The target is an Immunity protein 35 domain-containing protein from Lysobacter, or possibly one domain of it.

Target sequence: MAAIDFEAARHLAQTRIASHAHLGQDEFVLVPEHTRETARGWVFFYNSREFVETGNASAMLAGNGPILVERDGTVIDLPTHCDWEEAIRTP

Starting nanobody, numbered sequentially rather than by an antibody scheme: EVQLVESGGGLVQPGGSLTLSCAASGFTFSLSPMAWYRQAPGKKRELVAYIIGYDLKIYMKSVKGRFTISRDNAKNSVYLQMNSLRAEDTAVYYCAAKGPNSTEVYWGQGTLVTVSS

Modelled complex:
Amino acid sequence: MAAIDFEAARHLAQTRIASHAHLGQDEFVLVPEHTRETARGWVFFYNSREFVETGNASAMLAGNGPILVERDGTVIDLPTHCDWEEAIRTP
Amino acid sequence: EVQLVESGGGLVQPGGSLTLSCAASGFTFSLSPMAWYRQAPGKKRELVAYIIGYDLKIYMKSVKGRFTISRDNAKNSVYLQMNSLRAEDTAVYYCAAKGPNSTEVYWGQGTLVTVSS
């Protein structure tokens, strides 16, 4: 199968962040202004829907790493302890 | 103990500029999300801009292009450069930092910005 396109990658990232929301808690949404395309694929950033829609500081996520979707469709949770550029350099 | 201390507020004429600073202590600053909020008299406190890491920045629509958020991890500080100020920018500006877990948010005391002729 050929490399996936951006819309497929975005859908995979949306699915991954939905699984991070934990049962019955807030909904998470992608922040498209922060999405970065790299040679390896796309890096998607997300936050809680409440924070994105209302700006409520208590709803802002703090420990969430971004989601890398590689061009073959592989989905990877990047760590939060280093910058996202450094994280994508590690195999 | 977490502390956030804003400075740089004052009286300025329309079209003027101010730089707000927020000195942070008592938590791991380098990757913490930081934000500026403002509250005008009789209005709810509203998000102005936030920064995650060094380059993940978002601004409210009315300030985009005029305000710039930045951080200097060596100085444990976050800044808001405000250019082309307007009367509607008059407010108390607050620095905020998201705590390490759950819903905890740390707030500064606020610094007053008045834009008036």

Every structure and binding outcome here comes from prediction, and none from measurement.

The first candidate makes the changes L31T in CDR1 and G99E in CDR3, and its predicted binding is about the same as the starting design's. Binder position 31 only grazes target C82 with either side chain, and position 99 likewise grazes target A62. Such marginal contacts probably leave little to gain or lose, and neither change is kept.

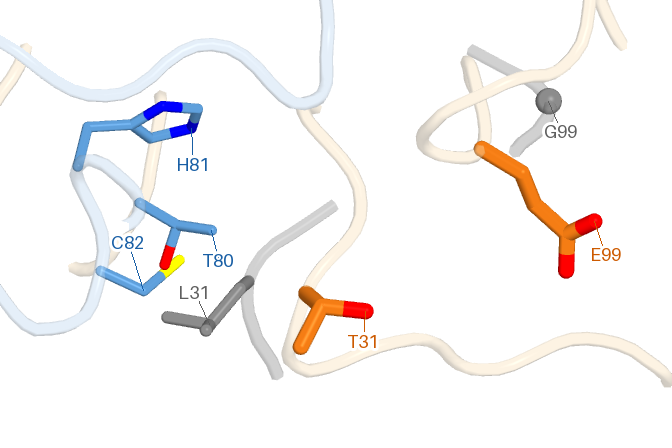
L31T and G99E with target T80, H81 and C82; old side chains are gray, new ones orange and target residues blue. In every panel, a dashed line is a polar contact in that particular model; some don't hold up in repeat predictions, and the text doesn't count them.

L56G, in CDR2, is computed to be unfavorable. The leucine rests against target H34 and F45, whereas glycine hardly reaches F45. The pose shifts, and although some new contacts form, binder Y50 and I58 both lose their packing against target H34. A side chain at 56 seems to help seat this part of the binder, so the starting design stays.

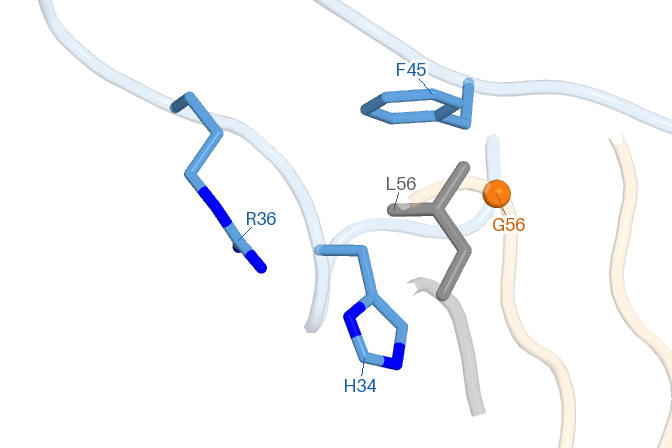
L56G with target H34, R36 and F45.

Combining K57T in CDR2 with T103E in CDR3 gives a better predicted binder. Binder K57 only brushes target H34, but T57 hydrogen-bonds to it through the binder's backbone. Position 103 goes from a faint contact with target S58 to no steady contact. Threonine's preference for extended backbones may help the new bond form, though neither change is tested alone. Both are carried forward.

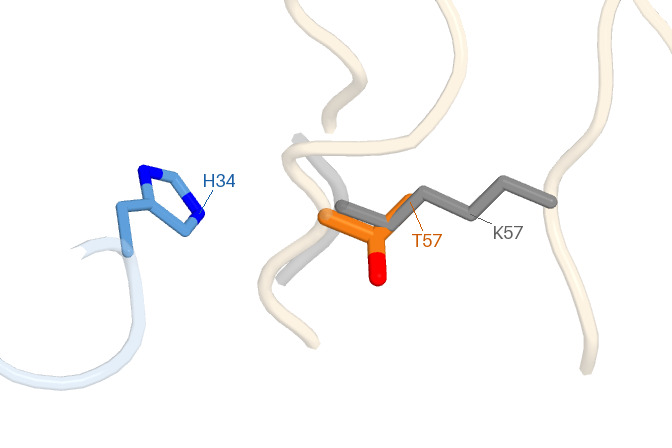
K57T with target H34.

The next candidate pairs L56G with I58L in CDR2 and is a far poorer predicted binder than the best design so far. Glycine again gives up the packing on target H34 and F45, while position 58 leaves target V31, E33 and H34 for F51. Binder P33 also comes away from target M60 and A62, suggesting that the disturbance spreads beyond CDR2. The pair is dropped.

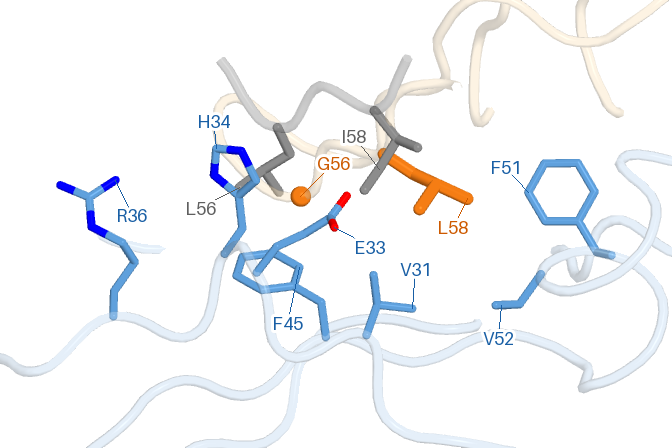
L56G and I58L with target V31, E33, H34, F45 and F51.

Y50L in CDR2 with V105N in CDR3 is computed to be strongly unfavorable. Beforehand, binder Y50 lies against target H34, F51 and M60, and binder V105 against target A57. The candidate adopts a different pose, with L50 on target F28 and N105 hydrogen-bonded to the backbone of target H22. Either lost contact could underlie the move, and neither change is kept.

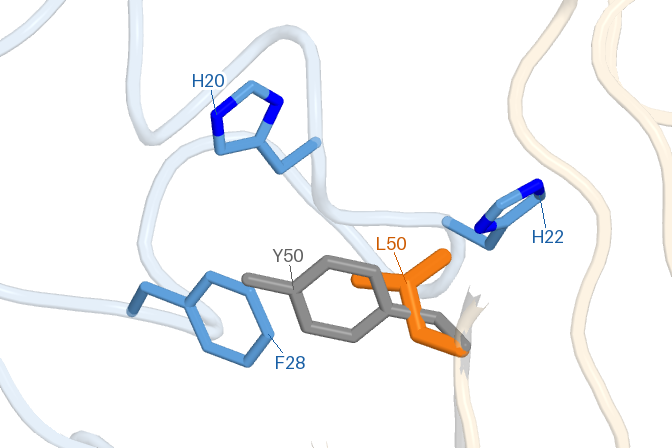
Y50L with target H20, H22 and F28, the old binder laid onto the new pose.

G99Y and S102L, both in CDR3, leave predicted binding essentially unchanged and are set aside. Despite its size, tyrosine only skims target A62, as glycine does. Leucine gives up the serine's hydrogen bond to the backbone of that same alanine, while binder P100 comes to rest against it, so the loss and gain may cancel.

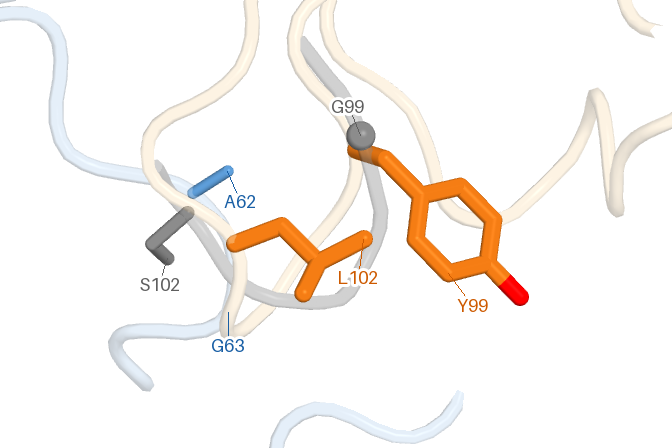
G99Y and S102L with target A62 and G63.

Also in CDR3, K98W with P100R is computed to be favorable. Binder K98 hydrogen-bonds to the backbone of target S58 and M60 and lies against M60 and A62. Tryptophan keeps that packing, extends it to target A57 and bonds to the A57 backbone instead, as binder Y37 loses its own bond there. A broad ring plausibly suits this nonpolar patch. Position 100 has no steady contact before or after, which points toward W98 without isolating it. Both changes enter the best design so far.

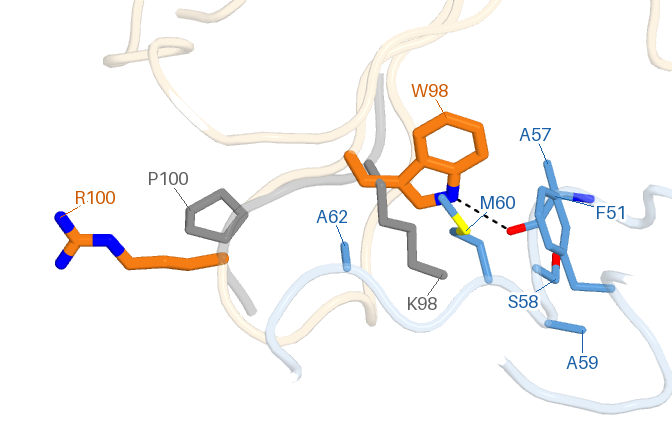
K98W and P100R with target F51, A57, S58, A59, M60 and A62.

I58S alone yields a better predicted binder and is carried forward. In CDR2, the isoleucine's packing against target V31, E33 and H34 gives way to hydrogen bonds from serine to E33 and H34. A small hydroxyl group probably complements these polar residues better than a hydrocarbon does. Elsewhere, binder Y54 gains contact with target D83, and binder L31 loses contact with target H81.

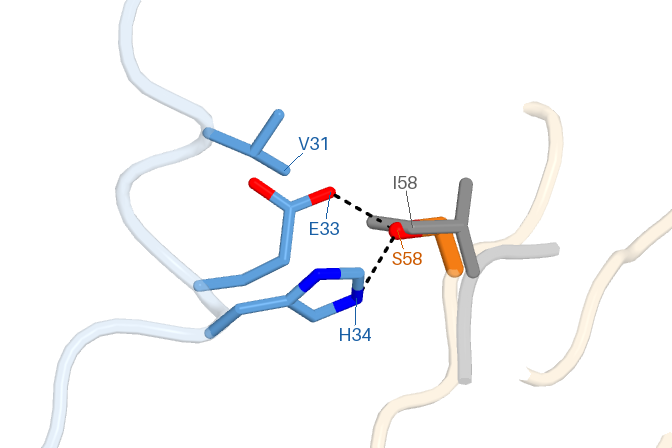
I58S with target V31, E33 and H34.

Next door, T57S is computed to be neutral. Both residues make the same hydrogen bond to target H34, and because it comes from the binder's backbone, the threonine's methyl group appears dispensable. The binder retains T57.

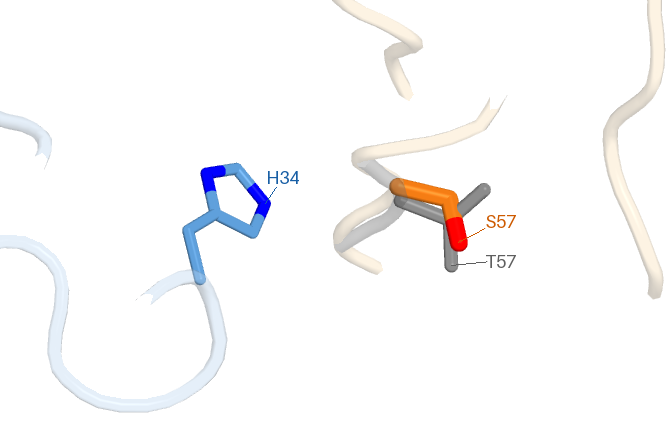
T57S with target H34.

With L56S in CDR2 and W98M in CDR3, the candidate is a far poorer predicted binder. It cannot be placed reliably, so its new contacts are unknown. The changes remove both the leucine on target H34 and F45 and the ring on target A57, M60 and A62. Weakening these patches together may be too much, and both changes are discarded.

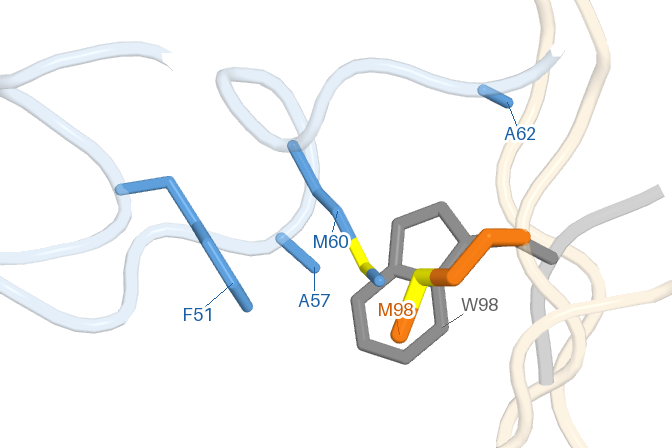
W98M with target F51, A57, M60 and A62.

Y50R and I52M in CDR2 are computed to be highly unfavorable and are not kept. In the best design so far, Y50 sits against target H34 and F51, and I52 against target M60. No trustworthy pose emerges after the changes. A flexible, charged arginine may be a poor substitute for a ring among other rings, but the methionine could also contribute.

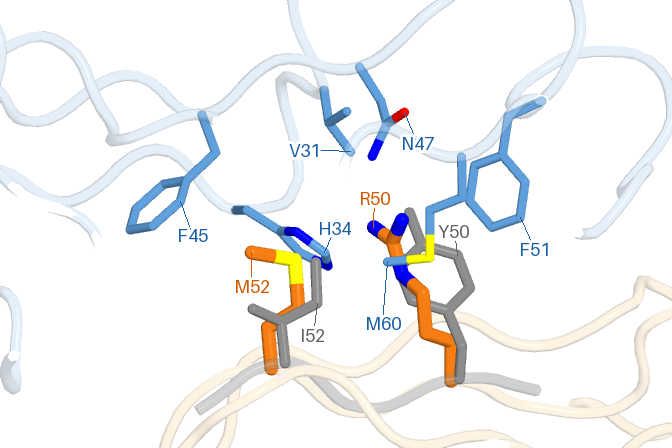
Y50R and I52M with target V31, H34, F45, N47, F51 and M60.

P33M in CDR1 with I52N in CDR2 makes a much poorer predicted binder. The original proline contacts target M60 and A62, and the isoleucine also covers M60. Methionine now reaches target F51 and M60, asparagine only grazes target H34 and F45, and binder W98 loses target A62. Compact nonpolar residues may fit best here, though the two effects cannot be separated. The pair is dropped.

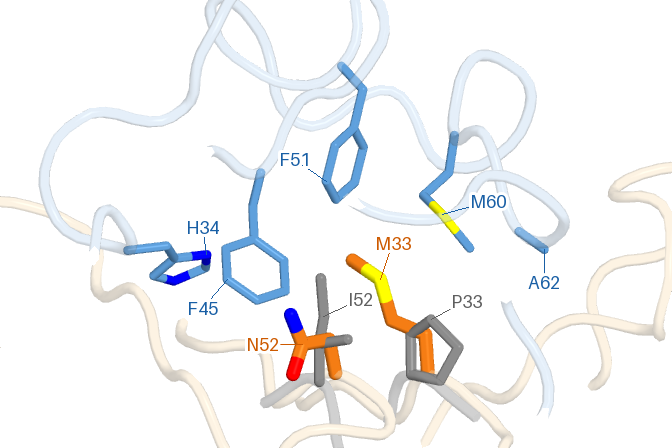
P33M and I52N with target H34, F45, F51, M60 and A62.

The CDR2 pair Y50V and S58R is computed to be strongly unfavorable. Valine still touches target F51 but no longer H34. Arginine abandons the serine's hydrogen bonds to target E33 and H34, bonding to the backbone of target V52 and lying against target G55. Both changes thus loosen the hold on H34, a likely cause of the decline, and neither is kept.

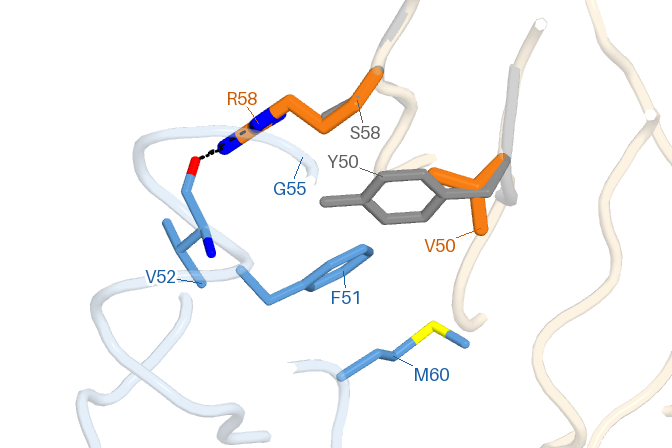
Y50V and S58R with target F51, V52, G55 and M60, the old binder laid onto the new pose.

Swapping two CDR2 residues, Y50L and L56Y, gives a far poorer predicted binder. Binder Y56 preserves the packing on target H34 and F45, but L50 trades target H34 for M60 while keeping F51, and binder S58 loses its bond to target E33. A ring at 56 apparently cannot replace the one at 50, and the best design so far stands.

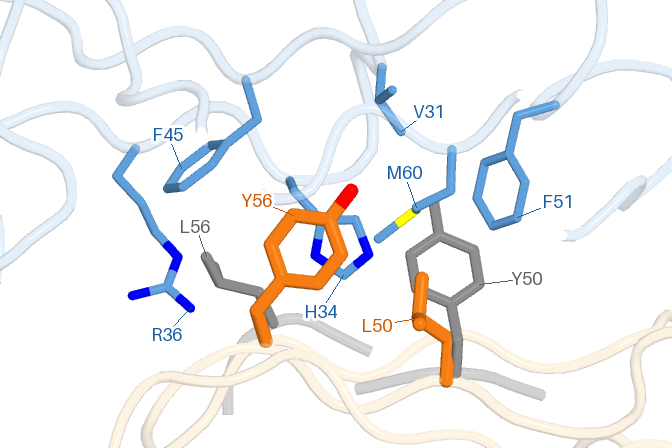
Y50L and L56Y with target V31, H34, R36, F45, F51 and M60.

On its own, Y50Q is computed to be very unfavorable and is discarded. Without the tyrosine against target H34 and F51, the model finds no dependable pose. This single change isolates position 50. Glutamine can form hydrogen bonds but has no aromatic face, so the ring is probably what matters, consistent with the leucine, arginine and valine candidates.

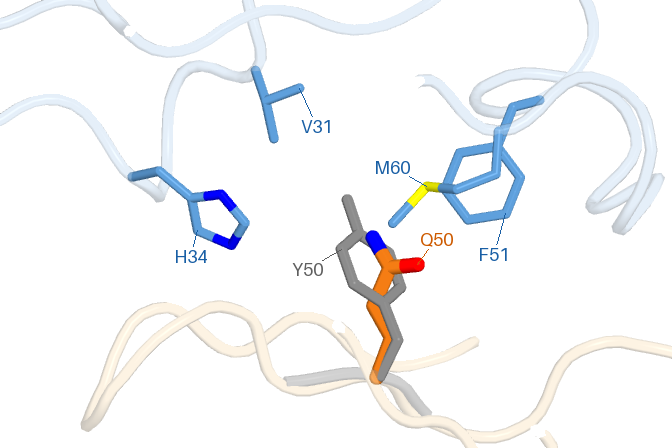
Y50Q laid onto the earlier design's pose, with target V31, H34, F51 and M60.

L56N in CDR2 with S102D in CDR3 is an equally good predicted binder, so the best design so far remains. Asparagine keeps the packing on target H34 and F45 and adds a hydrogen bond to target R36, which also forms a salt bridge with binder D55. Position 102 loses only faint contacts. Compared with glycine, this suggests that filling the space at 56 matters more than being hydrophobic.

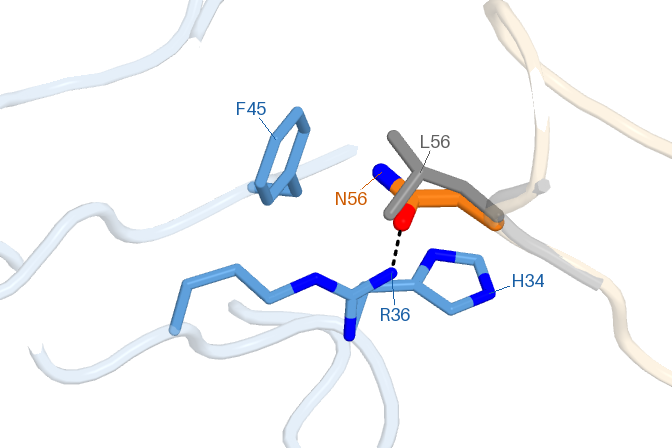
L56N with target H34, R36 and F45.

Y50V in CDR2 plus V105L in CDR3 is computed to be heavily unfavorable and is not adopted. The original residues contact target H34 and F51, and target A57, respectively, but the candidate has no reliable placement for comparison. Losing the tyrosine may be explanation enough, leaving the effect of leucine at 105 unknown.

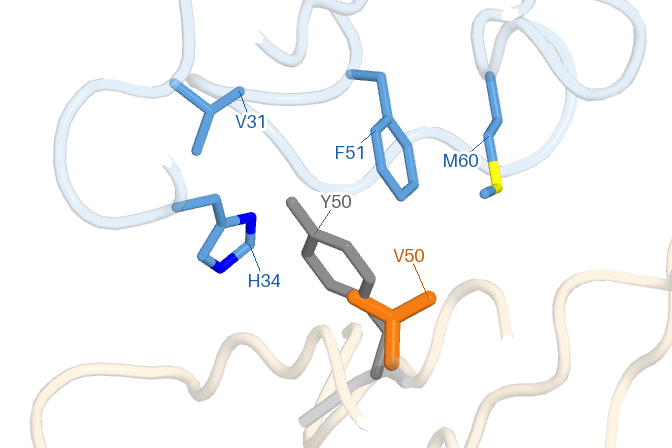
Y50V with target V31, H34, F51 and M60.

R100K in CDR3 makes no appreciable difference to predicted binding. Arginine just brushes target G63, and lysine has no steady contact, although binder S102 gains a hydrogen bond to the backbone of target A62. Exchanging one positive side chain for another at the periphery probably matters little, and R100 stays.

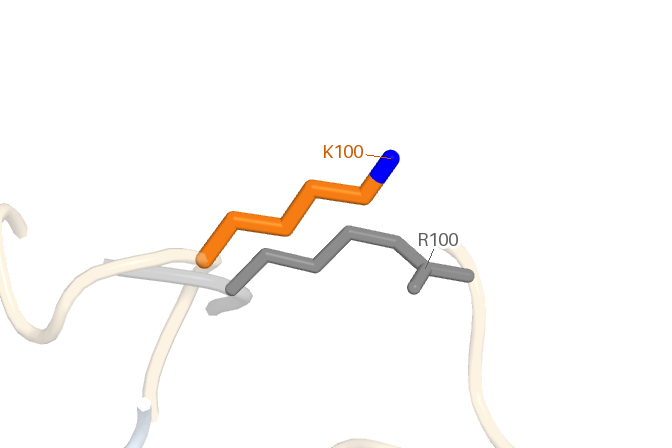
R100K, with no target residue close enough to draw.

The best design overall carries K57T, I58S, K98W, P100R and T103E. It is a far better predicted binder than the starting nanobody, and its interface is modelled with confidence.

Final sequence: EVQLVESGGGLVQPGGSLTLSCAASGFTFSLSPMAWYRQAPGKKRELVAYIIGYDLTSYMKSVKGRFTISRDNAKNSVYLQMNSLRAEDTAVYYCAAWGRNSEEVYWGQGTLVTVSS

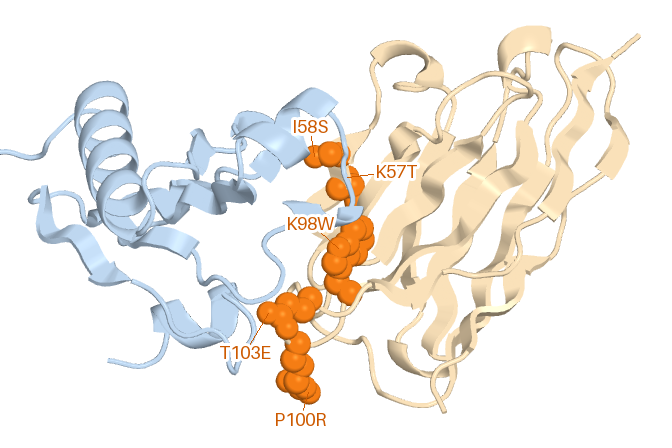
The final complex, with the target pale blue, the binder pale orange and side chains that differ from the start as orange spheres.

The predictions favor a binder whose CDR2 surrounds target H34. That means tyrosine at 50 against target H34 and F51, a side chain such as leucine or asparagine at 56 reaching target H34 and F45, threonine or serine at 57 with its backbone bond, and a small polar serine at 58 bonding to target E33 and H34. They also favor nonpolar cover over target A57, M60 and A62, supplied by binder W98, P33, I52 and V105 and by framework Y37 and W107, with framework L47 on nearby target F51 and G55.

Binder positions 31, 99, 100 and 102 appear tolerant of the changes tried. The predictions argue most clearly against replacing Y50 or cutting position 56 back to glycine. On the evidence of paired changes only, they also discourage leucine or arginine at 58 and disturbing P33, I52 or W98.